Designing a minibinder for a mannose-6-phosphate isomerase-like protein

The target is a mannose-6-phosphate isomerase-like protein of the cupin superfamily, from Actinomycetes: MTQDQGPKPYVVDIEQATLENTNYRTTLWTGTNLQLTVMCIQPGHDIGLEIHEDHDQFLRIESGSGLVQMGPAKDELSFEVEAHDDDAIFIPAGTWHNVTAIGDAPMKVYSIYSPPEHAHGTVHVTYEEAMAAEAAEH

The starting design is a minibinder of 74 residues: SEAEEAASEVRERIARLFARRYGVDEEVVEEILDEAERAGLSLSEQIRILNAVLAALREREERGSGGSRRRRHR

The site combines target strands and loops. It offers nonpolar surface at P43, L67 and I102, accessible backbone at G44, and negative charges at D46, E80, E82 and D104. The binder meets it with helices 1 and 3.

Every structure and binding outcome here comes from computation, not experiment. Each mutant is made from the current lead, initially the starting design, and compared with it. All replacements are in the binder.

1. What's the verdict on I14R with R48M, where I14 touches target G44 and R48 rests on target D104? Unfavourable, with far weaker predicted binding. No reliable pose emerges. Arginine may be too long and charged to fit against G44, while methionine removes a positive charge near D104. Either replacement could be responsible.

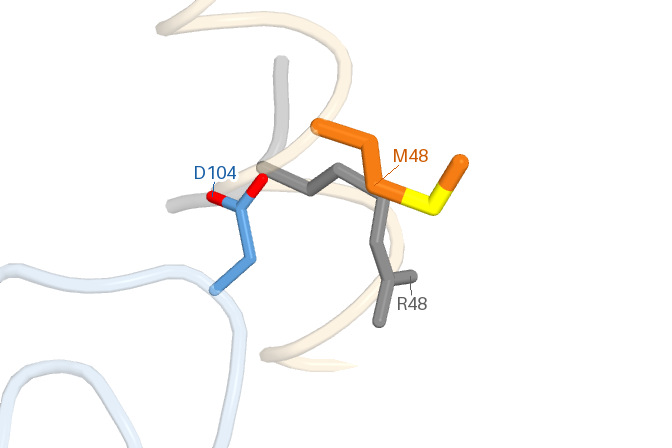
R48M beside target D104, overlaid on the earlier pose, with the old side chain gray, the new one orange and the target blue. Dashes in these pictures mark polar contacts in a single prediction; some don't hold up in repeat predictions, and the text doesn't count them.

2. Binder S44 sits against target P43, and binder R48 against target D104. Is complex formation favoured or disfavoured by S44N with R48K? Strongly disfavoured in the prediction, which leaves the binder's placement uncertain. Charge is conserved, so the bulk of asparagine or the loss of arginine's broad tip may matter.

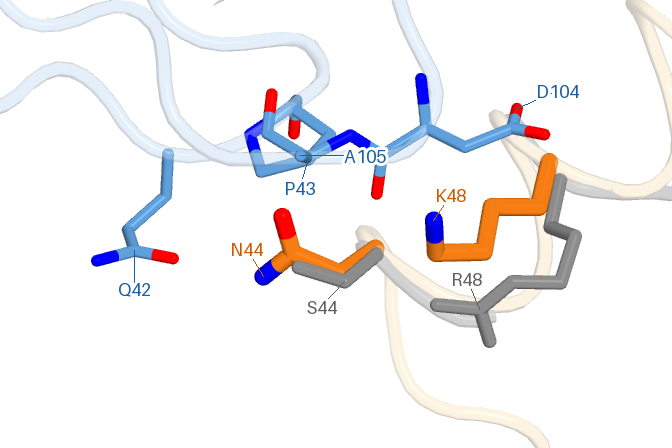
S44N and R48K, overlaid on the earlier pose, near target P43 and D104.

3. Binder L43 lies over target G44 and H45. Would you keep the L43I mutant or drop it? Drop it; predicted binding suffers badly, and no convincing complex forms. Isoleucine has the same volume but branches nearer the backbone, suggesting that shape matters at this end of helix 3.

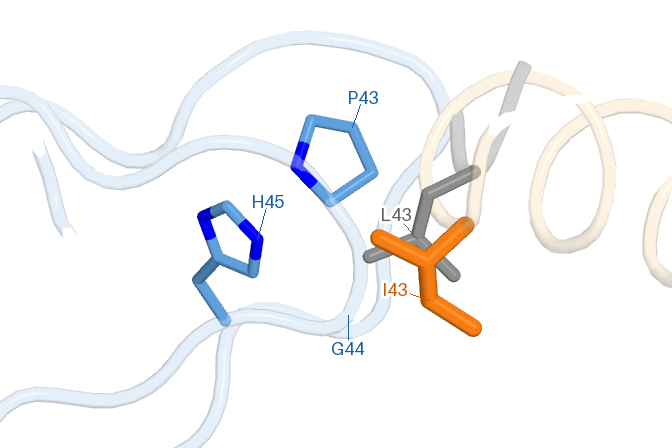
L43I beside target P43, G44 and H45.

4. Binder N51 hydrogen-bonds to target D104 and the backbone of target I102. Would the N51Q mutant bind more weakly than the current lead, or more strongly? Much more weakly, the prediction says, with no dependable pose. Glutamine keeps the amide, but its extra carbon probably carries that group out of register with its partners.

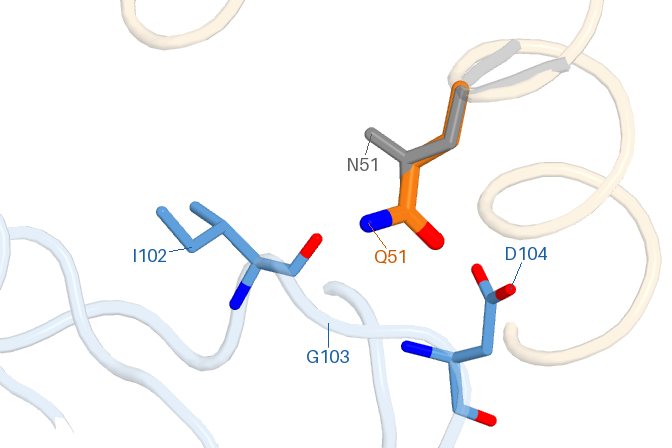
N51Q, overlaid on the earlier pose, near target I102, G103 and D104.

5. What's the verdict on F18L, which replaces a helix 1 ring resting on target I102? Unfavourable: computed binding falls sharply, and the binder has no clear placement. Leucine is still hydrophobic, but may be too small to cover I102 as the flat ring does.

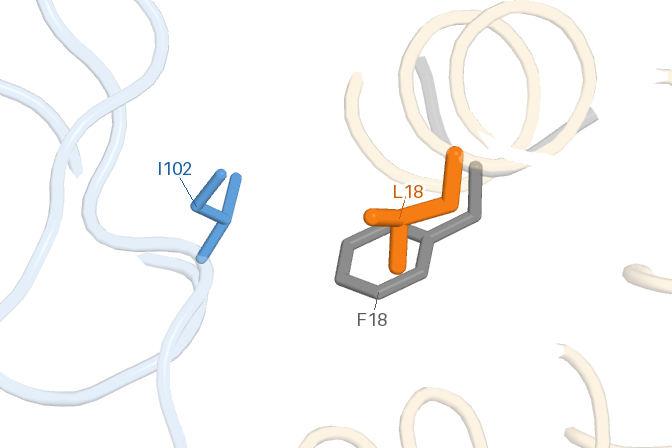
F18L, overlaid on the earlier pose, beside target I102.

6. Binder S42, in the loop just before helix 3, makes no lasting contact with the target. Does S42P favour or disfavour complex formation? It favours it, by prediction, and this mutant becomes the current lead. Proline makes no lasting contact either, so direct contacts don't explain the gain. It may stiffen the loop and help position helix 3.

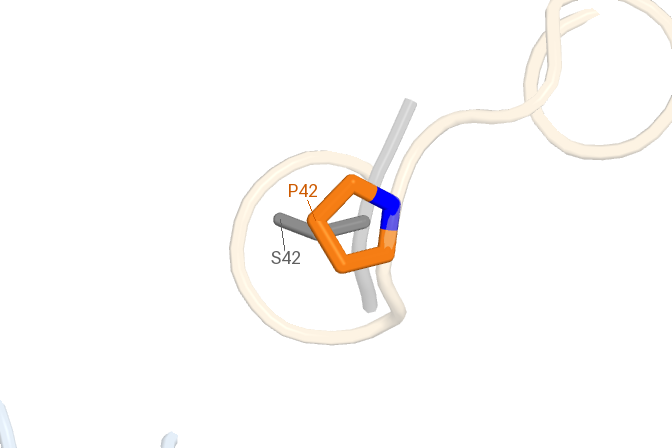
S42P in the binder loop, with no target residue close enough to draw.

7. In the current lead, L43 touches target G44. Would you keep L43T or drop it? Drop it; modelled binding is far weaker and the pose is unresolved. Threonine is shorter and more polar than leucine. Like isoleucine, it also branches near the backbone, which may suit this helical position poorly.

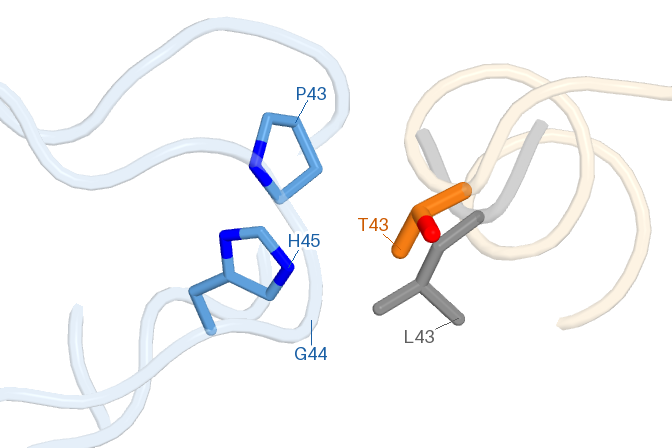
L43T beside target P43, G44 and H45.

8. With S42P in place, binder N51 still hydrogen-bonds to the target's I102 backbone and D104. Would N51Q now bind more weakly or more strongly? Far more weakly, as computed, again without a trustworthy pose. The loop replacement apparently does nothing to accommodate a longer amide.

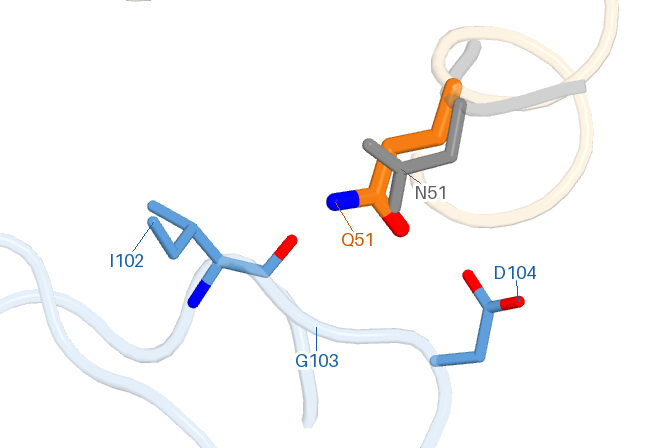
N51Q in the binder carrying S42P, overlaid on the earlier pose near target I102, G103 and D104.

9. Binder L17 touches target L67 and T100. Binder R21 forms a salt bridge with target E82, and both leans on target I102 and hydrogen-bonds to its backbone. What's the verdict on L17W with R21V? Very unfavourable for predicted binding, with no credible pose. Tryptophan may crowd its patch, and valine cannot supply arginine's polar contacts, but their effects aren't separated.

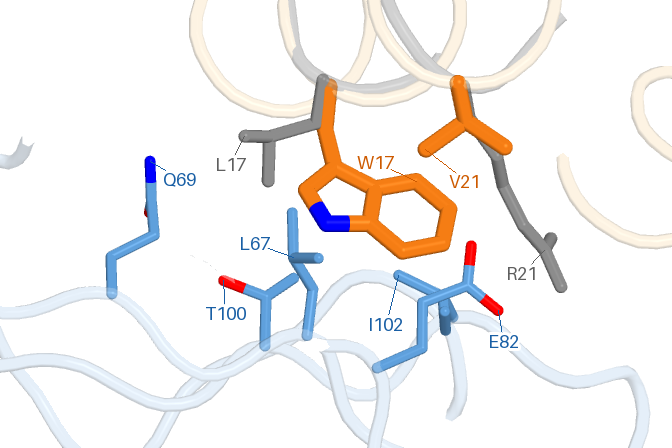
L17W and R21V, overlaid on the earlier pose, near target L67, E82, T100 and I102.

10. Binder R20 makes a salt bridge with target E80. Is complex formation favoured or disfavoured by R20L? Heavily disfavoured, according to the computation, which cannot place the binder reliably. Leucine offers the glutamate no opposite charge, so this bridge probably helps anchor helix 1.

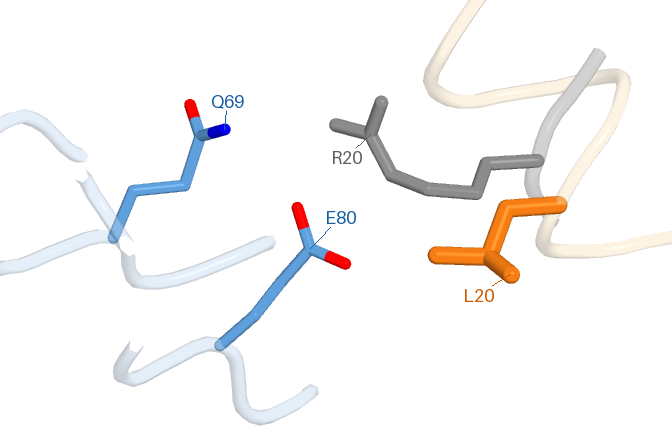
R20L near target Q69 and E80.

11. Binder R13 lies against target D46, forms a salt bridge with it and hydrogen-bonds to the backbone of target G44. Would you keep R13L or drop it? Drop it; expected binding falls steeply, leaving no well-defined complex. Leucine can supply neither the charge nor the side-chain hydrogen bond, a likely cause of the loss.

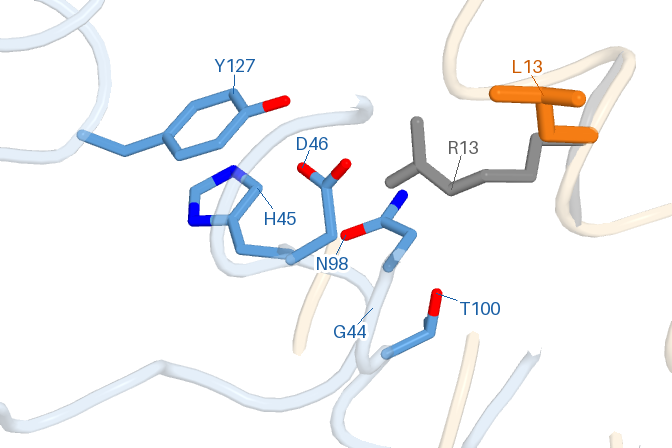
R13L, overlaid on the earlier pose, near target G44, H45 and D46.

12. Binder V10 touches target Y127, while binder R21 engages target E82 and I102. Would V10Y with R21A bind more weakly than the current lead, or more strongly? Much more weakly in the model, and its pose is uncertain. Tyrosine may be too bulky beside Y127, though removing the arginine could be enough by itself.

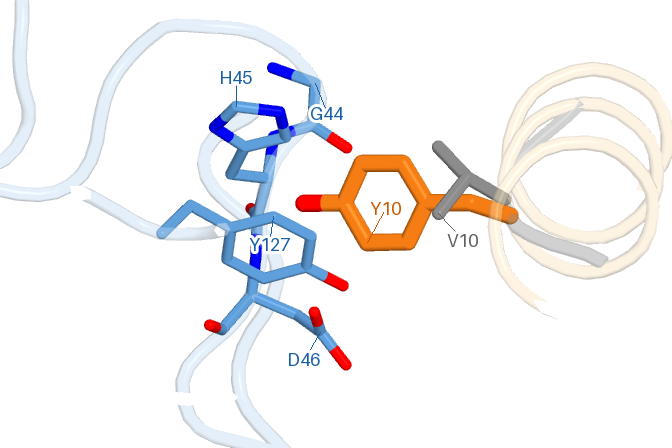
V10Y, overlaid on the earlier pose, near target H45, D46 and Y127.

13. What's the verdict on R21A with N51Q, where R21 holds target E82 and I102, and N51 bonds to target I102 and D104? Unfavourable, with a large predicted loss and no settled pose. N51Q does comparable harm alone, probably through its extra length, so this mutant says little about R21A.

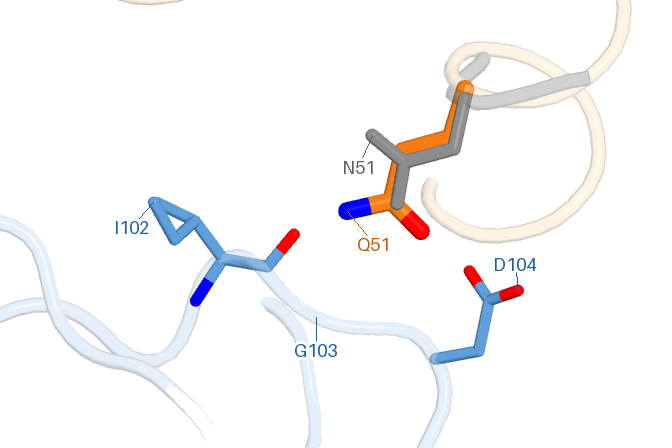
N51Q from this pair, overlaid on the earlier pose, beside target I102, G103 and D104.

14. Binder A15 has no consistent target contact, and binder L17 rests on target L67 and T100. Is complex formation favoured or disfavoured by A15V with L17I? Favoured: predicted binding improves, and both join S42P in the current lead. I17 keeps the same partners, and V15 gains no steady ones. Binder R21 now also presses against target E82, while binder R13 loses its hydrogen bond to the target's G44 backbone. Helix 1 may sit more snugly, but neither replacement can be credited alone.

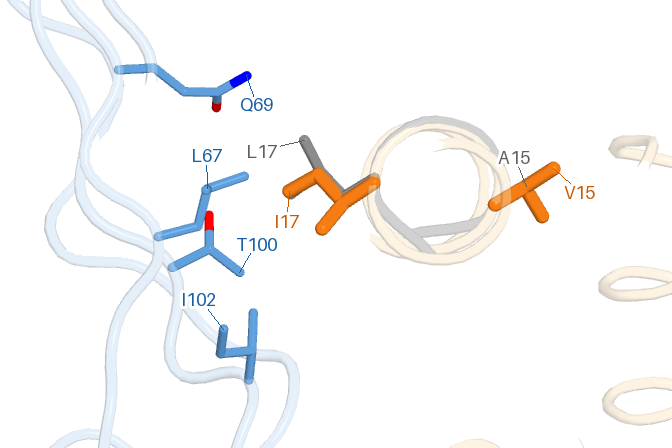
L17I and A15V, with target L67, Q69, T100 and I102.

15. Binder I47 covers target P43 and G44. Would you keep the I47L mutant or drop it? Drop it; computed binding suffers greatly. Leucine retains those contacts and also reaches target I102, but binder N51 loses its hydrogen bond to target D104. The altered branching may nudge helix 3, trading a valuable polar contact for less useful packing.

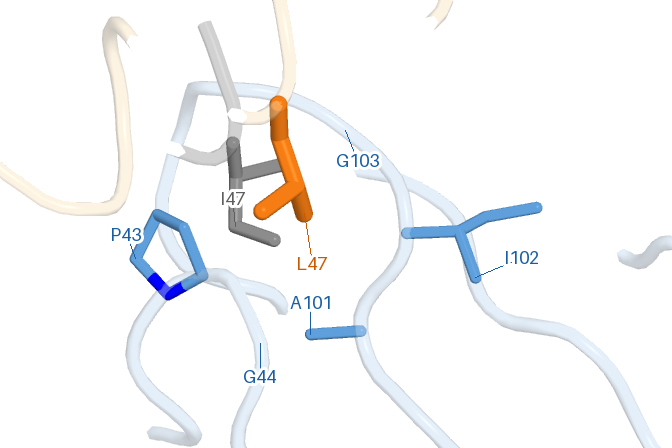
I47L among target P43, G44 and I102.

16. Binder R13 and R20 form salt bridges with target D46 and E80, respectively. Would R13Q with R20V bind more weakly or more strongly? Far more weakly, by prediction, with no reliable placement. Both replacements remove positive charge facing acidic residues, a likely cause, although their shares are unknown.

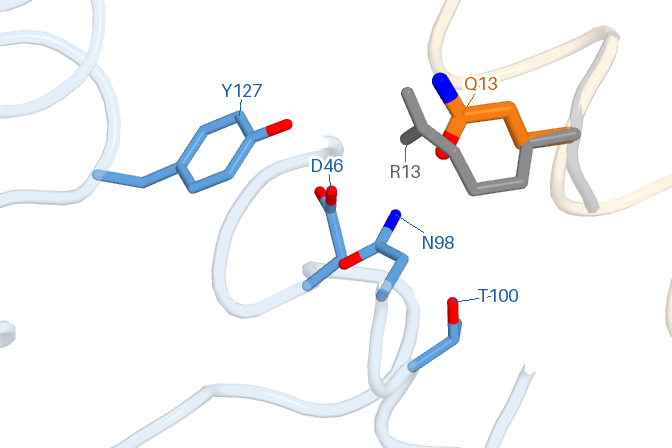
R13Q, overlaid on the earlier pose, near target D46, N98, T100 and Y127.

17. Binder I14 touches target G44, and binder R20 pairs with target E80. What's the verdict on I14K with R20K? Unfavourable, with much weaker modelled binding. Yet K14 still touches G44 and adds a hydrogen bond to its backbone, and K20 keeps the salt bridge. Binder R21 does lose its packing against target E82. These contacts hardly explain so large a loss; partly burying the charge of K14 may contribute.

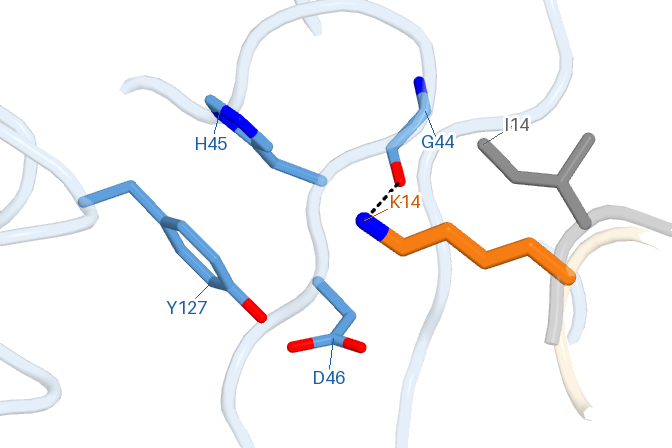
I14K near target G44, H45, D46 and Y127.

18. Is complex formation favoured or disfavoured by I14M, which replaces only the isoleucine against target G44? Strongly disfavoured in the computation. Methionine still touches G44, so the contacts offer no explanation. A compact, branched side chain may fit here better than a long, flexible one, which would also agree with the arginine and lysine mutants.

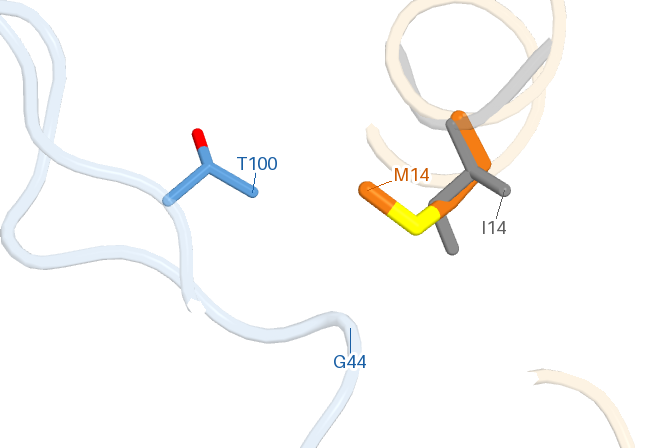
I14M beside target G44 and T100.

19. Binder R13 forms a salt bridge with target D46. Would R13K bind more weakly than the current lead, or more strongly? Much more weakly, the prediction says. The pose shifts and K13 pairs with target E82 instead. Binder V10 leaves target Y127, and binder R21 no longer packs against E82. Together with R13L, this suggests that the position needs arginine's reach and shape as well as its charge.

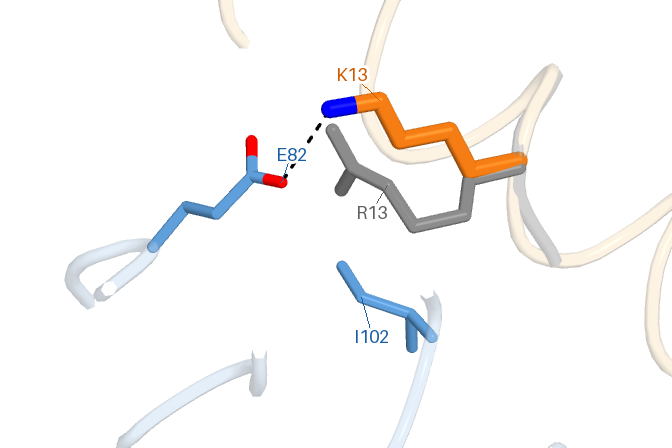
R13K near target E82 and I102, with the old binder overlaid on the new pose.

The best design overall is mutant 14, which carries S42P, A15V and L17I. It has a confidently modelled interface and is predicted to bind far better than the start: SEAEEAASEVRERIVRIFARRYGVDEEVVEEILDEAERAGLPLSEQIRILNAVLAALREREERGSGGSRRRRHR

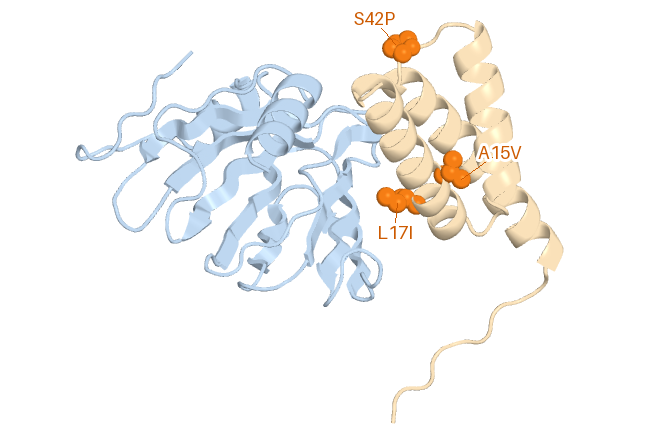
The final complex, with the target pale blue, the binder pale orange and the side chains from S42P, A15V and L17I as orange spheres.

What does this target want from a binder? On helix 1, the predictions favour arginines facing its acids: binder R13 with target D46, and binder R20 with target E80. Binder R21, against target E82 and I102, also looks worth keeping, although it is never replaced alone. On helix 3, they favour the short amide of N51, which bonds to the target's I102 backbone and D104.

The favoured nonpolar contacts are particular about shape. Binder I14, L43 and I47 gather around target G44, and the ring of binder F18 covers target I102. Binder I17 meets target L67 and T100, with its benefit seen only alongside V15. Binder V10, S44 and R48 touch target Y127, P43 and D104, respectively, but their individual importance is untested. Proline is favoured at binder position 42, possibly for the support it gives helix 3.

The predictions argue against removing the interface's positive charges, lengthening the amide at binder position 51 or putting a long, flexible side chain at position 14. They also warn against treating similar residues as interchangeable: R13K, L43I and I47L each preserve charge or hydrophobicity, yet each greatly weakens predicted binding.